Our target is the S4 RNA-binding domain of tyrosine–tRNA ligase from Protochlamydia amoebophila. The site is a patch of largely hydrophobic strands, bordered by loops rich in asparagine and basic residues.

Here is the target: KKLIDLLVETKLQTSKSEARRLLRNGGVYINNKKIEDENHIISVECLISSRLILLAAGKKNKMIIRL

And here is our starting minibinder, 94 residues long: SNYDILKNMSDKEKIKLFKKALKELEKILKELKNGKDDDDIEKRYFKLLIIFIEYELGQPAQGDGPTERIYGPIDPKTVKEAIKDFKKVIKELQ

Predicted starting complex, target first:
Amino acid sequence: KKLIDLLVETKLQTSKSEARRLLRNGGVYINNKKIEDENHIISVECLISSRLILLAAGKKNKMIIRL
Amino acid sequence: SNYDILKNMSDKEKIKLFKKALKELEKILKELKNGKDDDDIEKRYFKLLIIFIEYELGQPAQGDGPTERIYGPIDPKTVKEAIKDFKKVIKELQ
């Protein structure tokens, strides 16, 4: 699953264009690691306990993603 | 953030914290099995999961604003999985 798709599905971003802009600007974190690659693919290796992701978008939004 | 508290705790103190969190998870599980489905459950569950995530990351969670949401199912099955995770942490610390 692409990170930009997840950002829109969770409603942390309103559009793919805004999600890409936030990624380019260094505002997206997965498990506290900054992700700047607009084409980033969520992989099993980034999952906490094989099911959880801490997703932050900007300074004020964090969400636990349970897959 | 709970991480500032966690990093100064001994393993014995961490066990106590996780056992207390586990009791709260079991309470949430019982409420869900009784058909409760409200924002209070999500808020309580988020706070417990953040403790686990911060423990696993060894860092405070990024993002300090008011958005504290869980994307995905909150039901007896997923809460039982969290209970297993918390039990595993307790075993690792013992």

The binder lays its third helix across target I48, L52, L54 and I64. A loop then leads into a strand that pairs with the target's, and the fourth helix offers acidic side chains to target R51 and R66. All our structures and outcomes are computed predictions, so real binding may differ. Each round is compared with the reference, the best design so far.

## Round 1

Predicted binding for I50F+Y71R seems level with the starting design, which remains our reference. F50 adds contact with target L54, and R71 preserves the strand pairing, but binder Q59 and T67 lose hydrogen bonds. Perhaps gains and losses cancel.

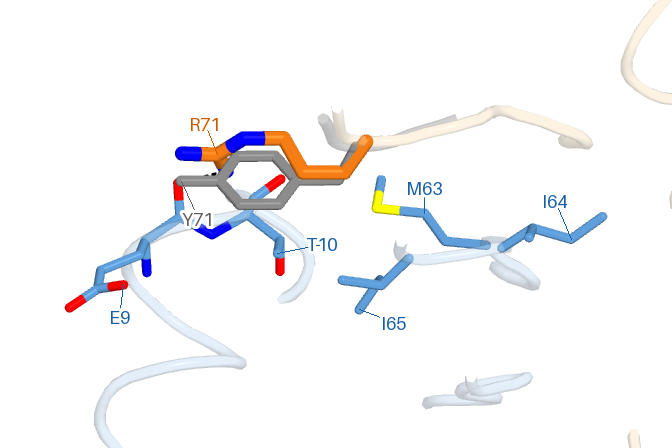
Y71R, with the old side chain gray, the new orange, and target E9, T10 and M63–I65 blue. Only one of the repeated predictions is pictured each time, with dashes for its possible hydrogen bonds; the text goes by what most predictions agree on, which may be fewer bonds.

## Round 2

After L57K+E81M, expected affinity is far lower. The variant cannot be placed reliably, so we reason from the old contacts. L57 rests against target N31 and I48, where a charge may be unwelcome, and methionine cannot make E81's salt bridges to target R51 and R66.

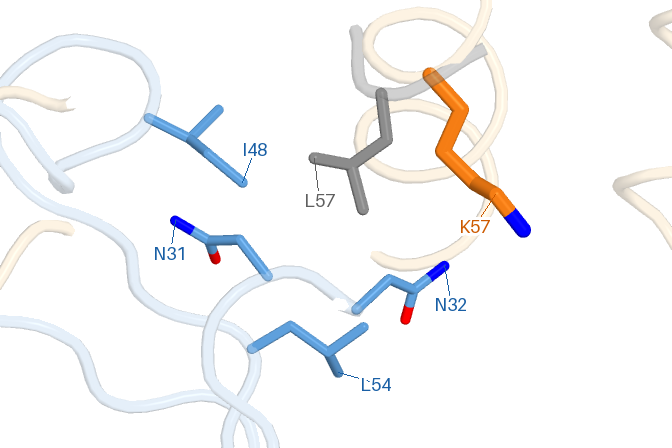
L57K overlaid on the earlier pose, near target N31, N32, I48 and L54.

## Round 3

Against the reference, Q62Y+Y71A is predicted to win on binding. Y62 keeps glutamine's contacts with target Y29 and N32, and extends to A56 and K59. A71 gives up target E9 and T10 but retains the strand pairing, which uses backbone atoms. The broader ring at 62 may explain the gain, though neither replacement is tested alone. We carry both forward.

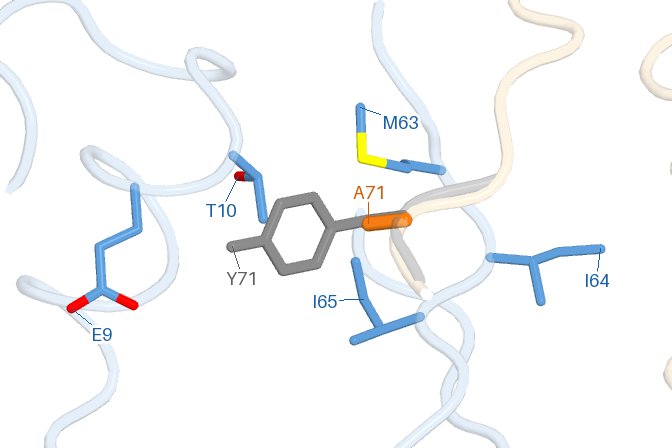
Y71A beside target E9, T10 and M63–I65.

## Round 4

With F46Y+Q59I, modelled binding improves greatly. Y46 still leans on target I64. I59 trades a hydrogen bond to target N32 for packing against N32 and K33, while the binder's third helix gains contacts with target I48 and L52. This suggests a snugger fit, and the pair joins our reference.

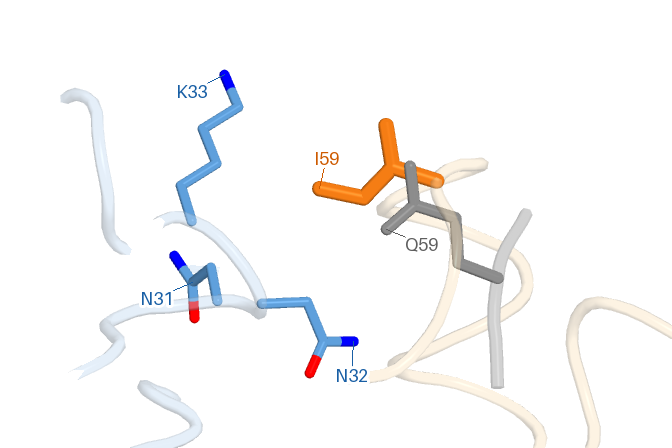
Q59I beside target N31, N32 and K33.

## Round 5

The predicted effect of I50L+R69F is a large drop in binding. L50 loses target L54, and binder positions 69 and 71 lose their backbone bonds to target I64, which pairs with binder E68 instead. The strand appears to slip, and we keep the reference.

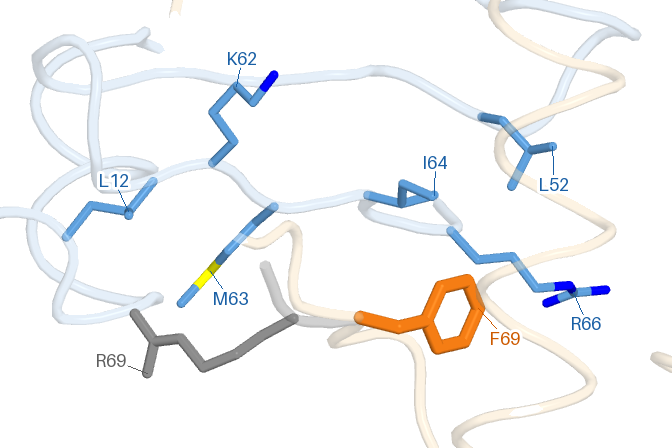
R69F among target L12, L52, K62–I64 and R66.

## Round 6

Computed binding for R69D+I70V seems much weaker than the reference's. Yet D69 keeps arginine's contacts with target M63 and I64, and V70 settles against I64, which isoleucine only grazes. These contacts don't explain the loss.

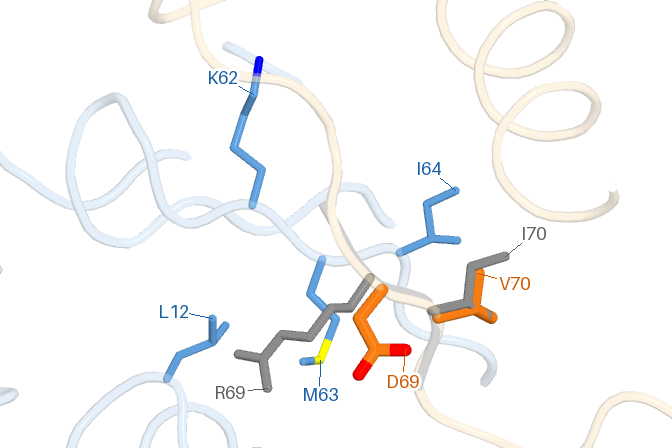
R69D+I70V near target L12 and K62–I64.

## Round 7

After L49Y+D64E, predicted affinity is much lower. E64 keeps the backbone bond to target K59. Y49 gains a hydrogen bond to target R51 but leaves I64, and binder A71 unpairs from target R66. Tyrosine may fit this hydrophobic spot less well than leucine.

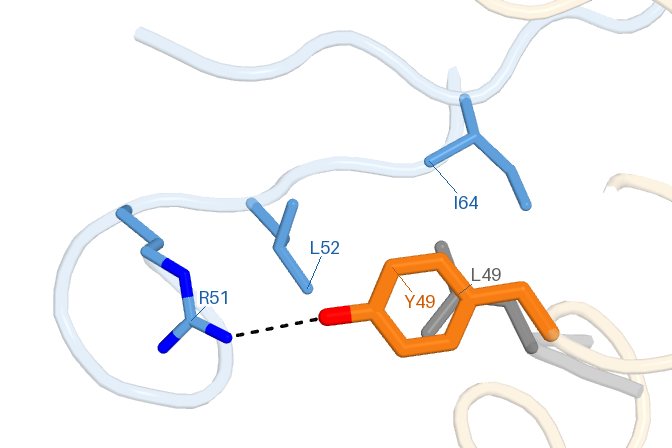
L49Y beside target R51, L52 and I64.

## Round 8

Against the reference, E56D+L57M is expected to lose heavily on binding. Both original residues touch target I48, and L57 also meets target N31. The replacements look conservative, but without a trustworthy pose we can only suspect that reach and shape matter here.

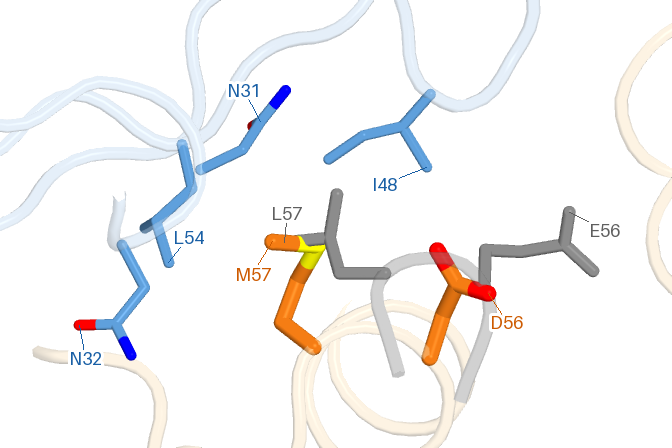
E56D+L57M near target N31, N32, I48 and L54.

## Round 9

With Y62H+R69E, modelled binding weakens sharply. The smaller H62 still touches target Y29 and K59, but loses A56 and the backbone hydrogen bonds to N32 and K62. E69 stays paired with the target strand, so a looser binder loop is one plausible cause.

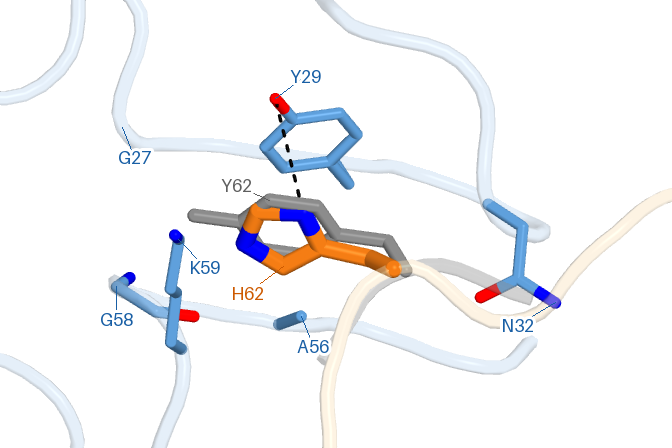
Y62H among target Y29, N32, A56, G58 and K59.

## Round 10

For I50W+D85T, the prediction is greatly reduced binding, with no dependable pose. Tryptophan may crowd the space I50 fills against target L54 and I64. Threonine also lacks the charge behind D85's salt bridge to target R51.

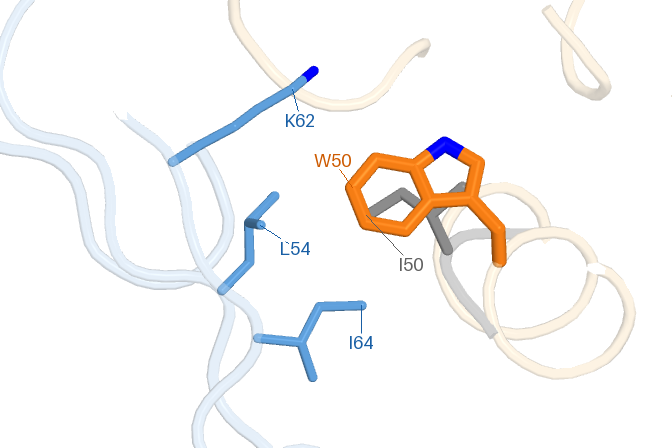
I50W beside target L54, K62 and I64.

## Round 11

Predicted binding for R69V+I70M falls far below the reference's. The backbone bond to target I64 passes from binder position 69 to 70, and M70 takes over the contact with target M63. As in round 5, the strand seems to shift register.

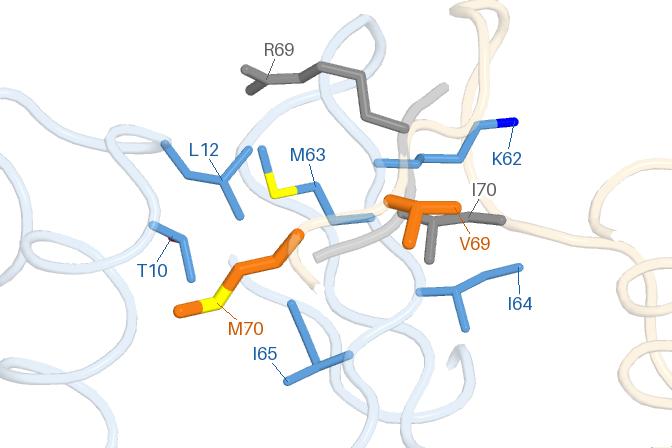
R69V+I70M near target T10, L12 and K62–I65.

## Round 12

After G63W+G65Y, computed affinity is far lower. The glycines' backbone bonds to target K62 and K59 disappear. Y65 spreads along target K59–K62, but binder Y62 loses target A56 and G58. The loop may need glycine's flexibility to seat properly.

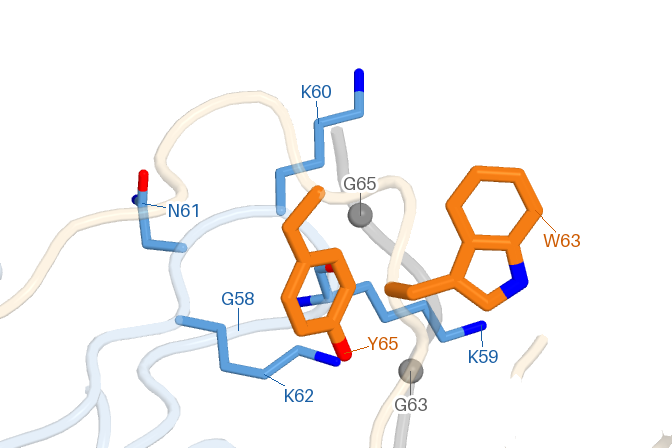
G63W+G65Y along target G58–K62.

## Round 13

Against the reference, F52I+I59L loses substantially on predicted binding. F52 lies against target I48 and S49, whereas I52 merely brushes S49. L59 keeps target K33 but lets go of N32. Both positions stay hydrophobic, so shape is the likelier issue.

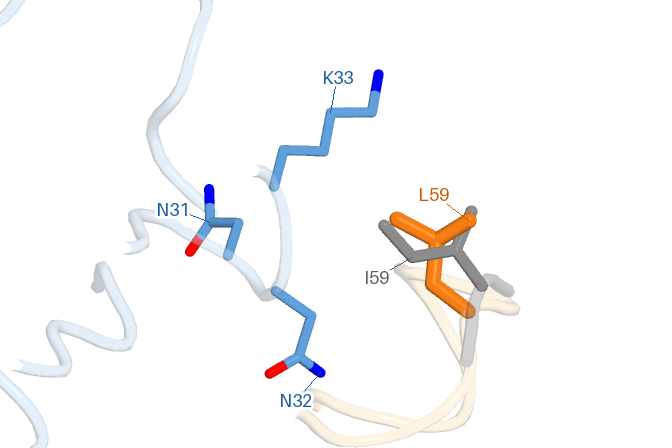
I59L beside target N31, N32 and K33.

## Round 14

With Y46F+E54A, expected binding weakens greatly. Position 46 still touches target I64, and position 54 has no steady target contact either way. Nearby, binder L49 and I53 lose target L52. The helix may shift, but we cannot say whether the missing hydroxyl or the missing glutamate is responsible.

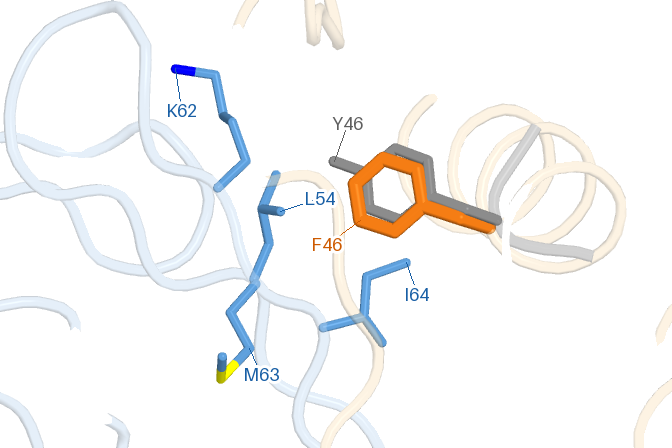
Y46F near target L54 and K62–I64.

## Round 15

The modelled effect of I53V+Y62E is a steep fall in binding. The shorter V53 no longer reaches target L52 and L54. E62 gives up tyrosine's network and only skims target K62. Helix and loop both appear to lose their grip.

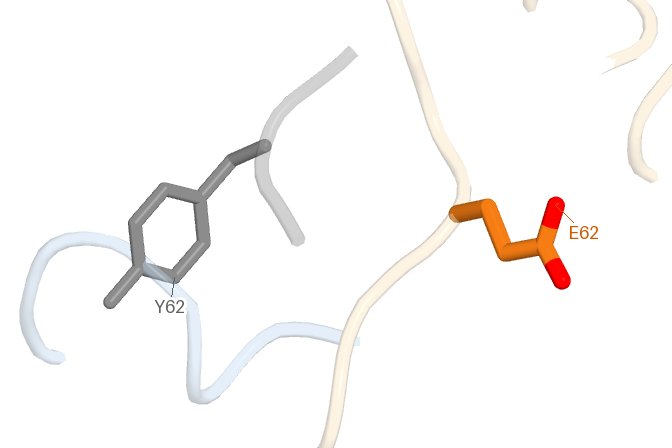
Y62E, with the old binder overlaid on the new pose and no target residue near enough to draw.

## Round 16

Predicted binding for A61R+R69Y seems much weaker than the reference's, and the pose is uncertain. A61 only grazes target N32, while R69 pairs with target I64. Added bulk in the loop or a disturbed strand could each contribute.

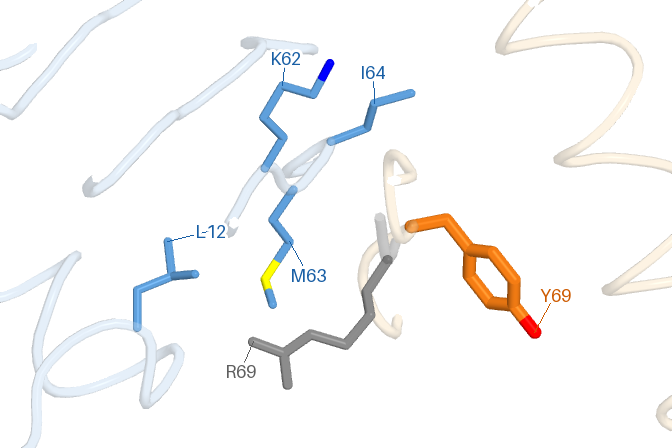
R69Y near target L12 and K62–I64.

## Round 17

After Y62I+E81Y, expected affinity is far lower, again without a reliable pose. The pair removes both the ring that meets target Y29 and A56 and the charge that bridges to target R51 and R66. Either loss might be costly.

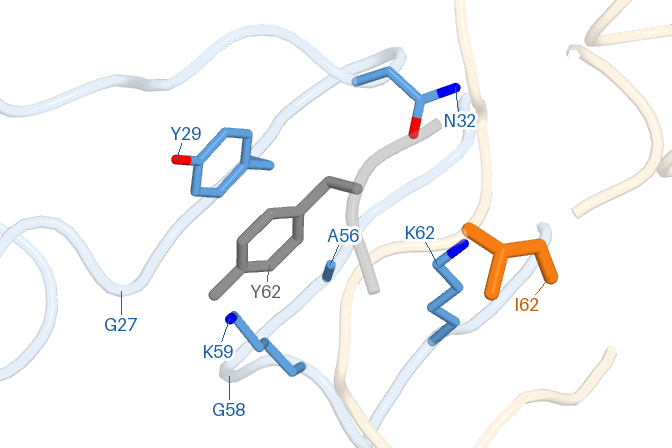
Y62I overlaid on the earlier pose, near target Y29, N32, A56, G58, K59 and K62.

## What this target wants

Our best design is the reference from round 4, carrying F46Y+Q59I+Q62Y+Y71A, and it is predicted to bind far better than the start.

Here is its sequence: SNYDILKNMSDKEKIKLFKKALKELEKILKELKNGKDDDDIEKRYYKLLIIFIEYELGIPAYGDGPTERIAGPIDPKTVKEAIKDFKKVIKELQ

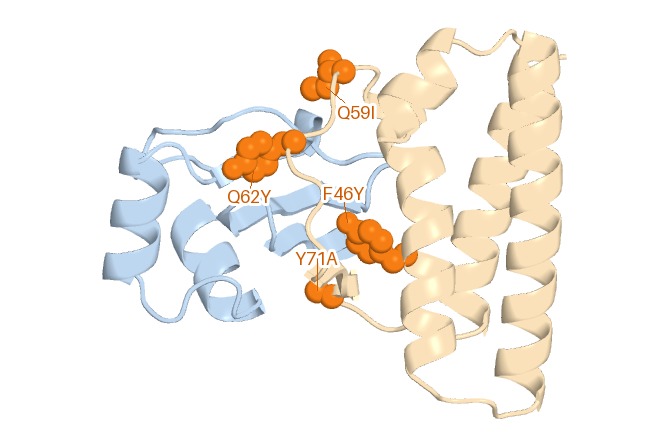
The final complex, with the target pale blue, the binder pale orange and the changed side chains as orange spheres.

So what do the predictions favor? Because the replacements come in pairs, lessons about single positions are inferences. On the binder's third helix, they favor closely fitted hydrophobic side chains, L49, I50, F52, I53 and L57, over target I48, L52, L54 and I64, with Y46, E54 and E56 retained. In the binder's loop, they favor branched I59 against target N32 and K33, tyrosine at 62, and glycines at 63 and 65.

Along the binder's strand, they favor backbone pairing with target I64 and R66. Alanine suffices at 71, but every pair that replaces R69 fares much worse. On the fourth helix, they favor acidic E81 and D85 facing the target's arginines.

And they steer us away from removing those acids, crowding the glycine loop, shifting the strand, or assuming that a similar side chain will fit just as well.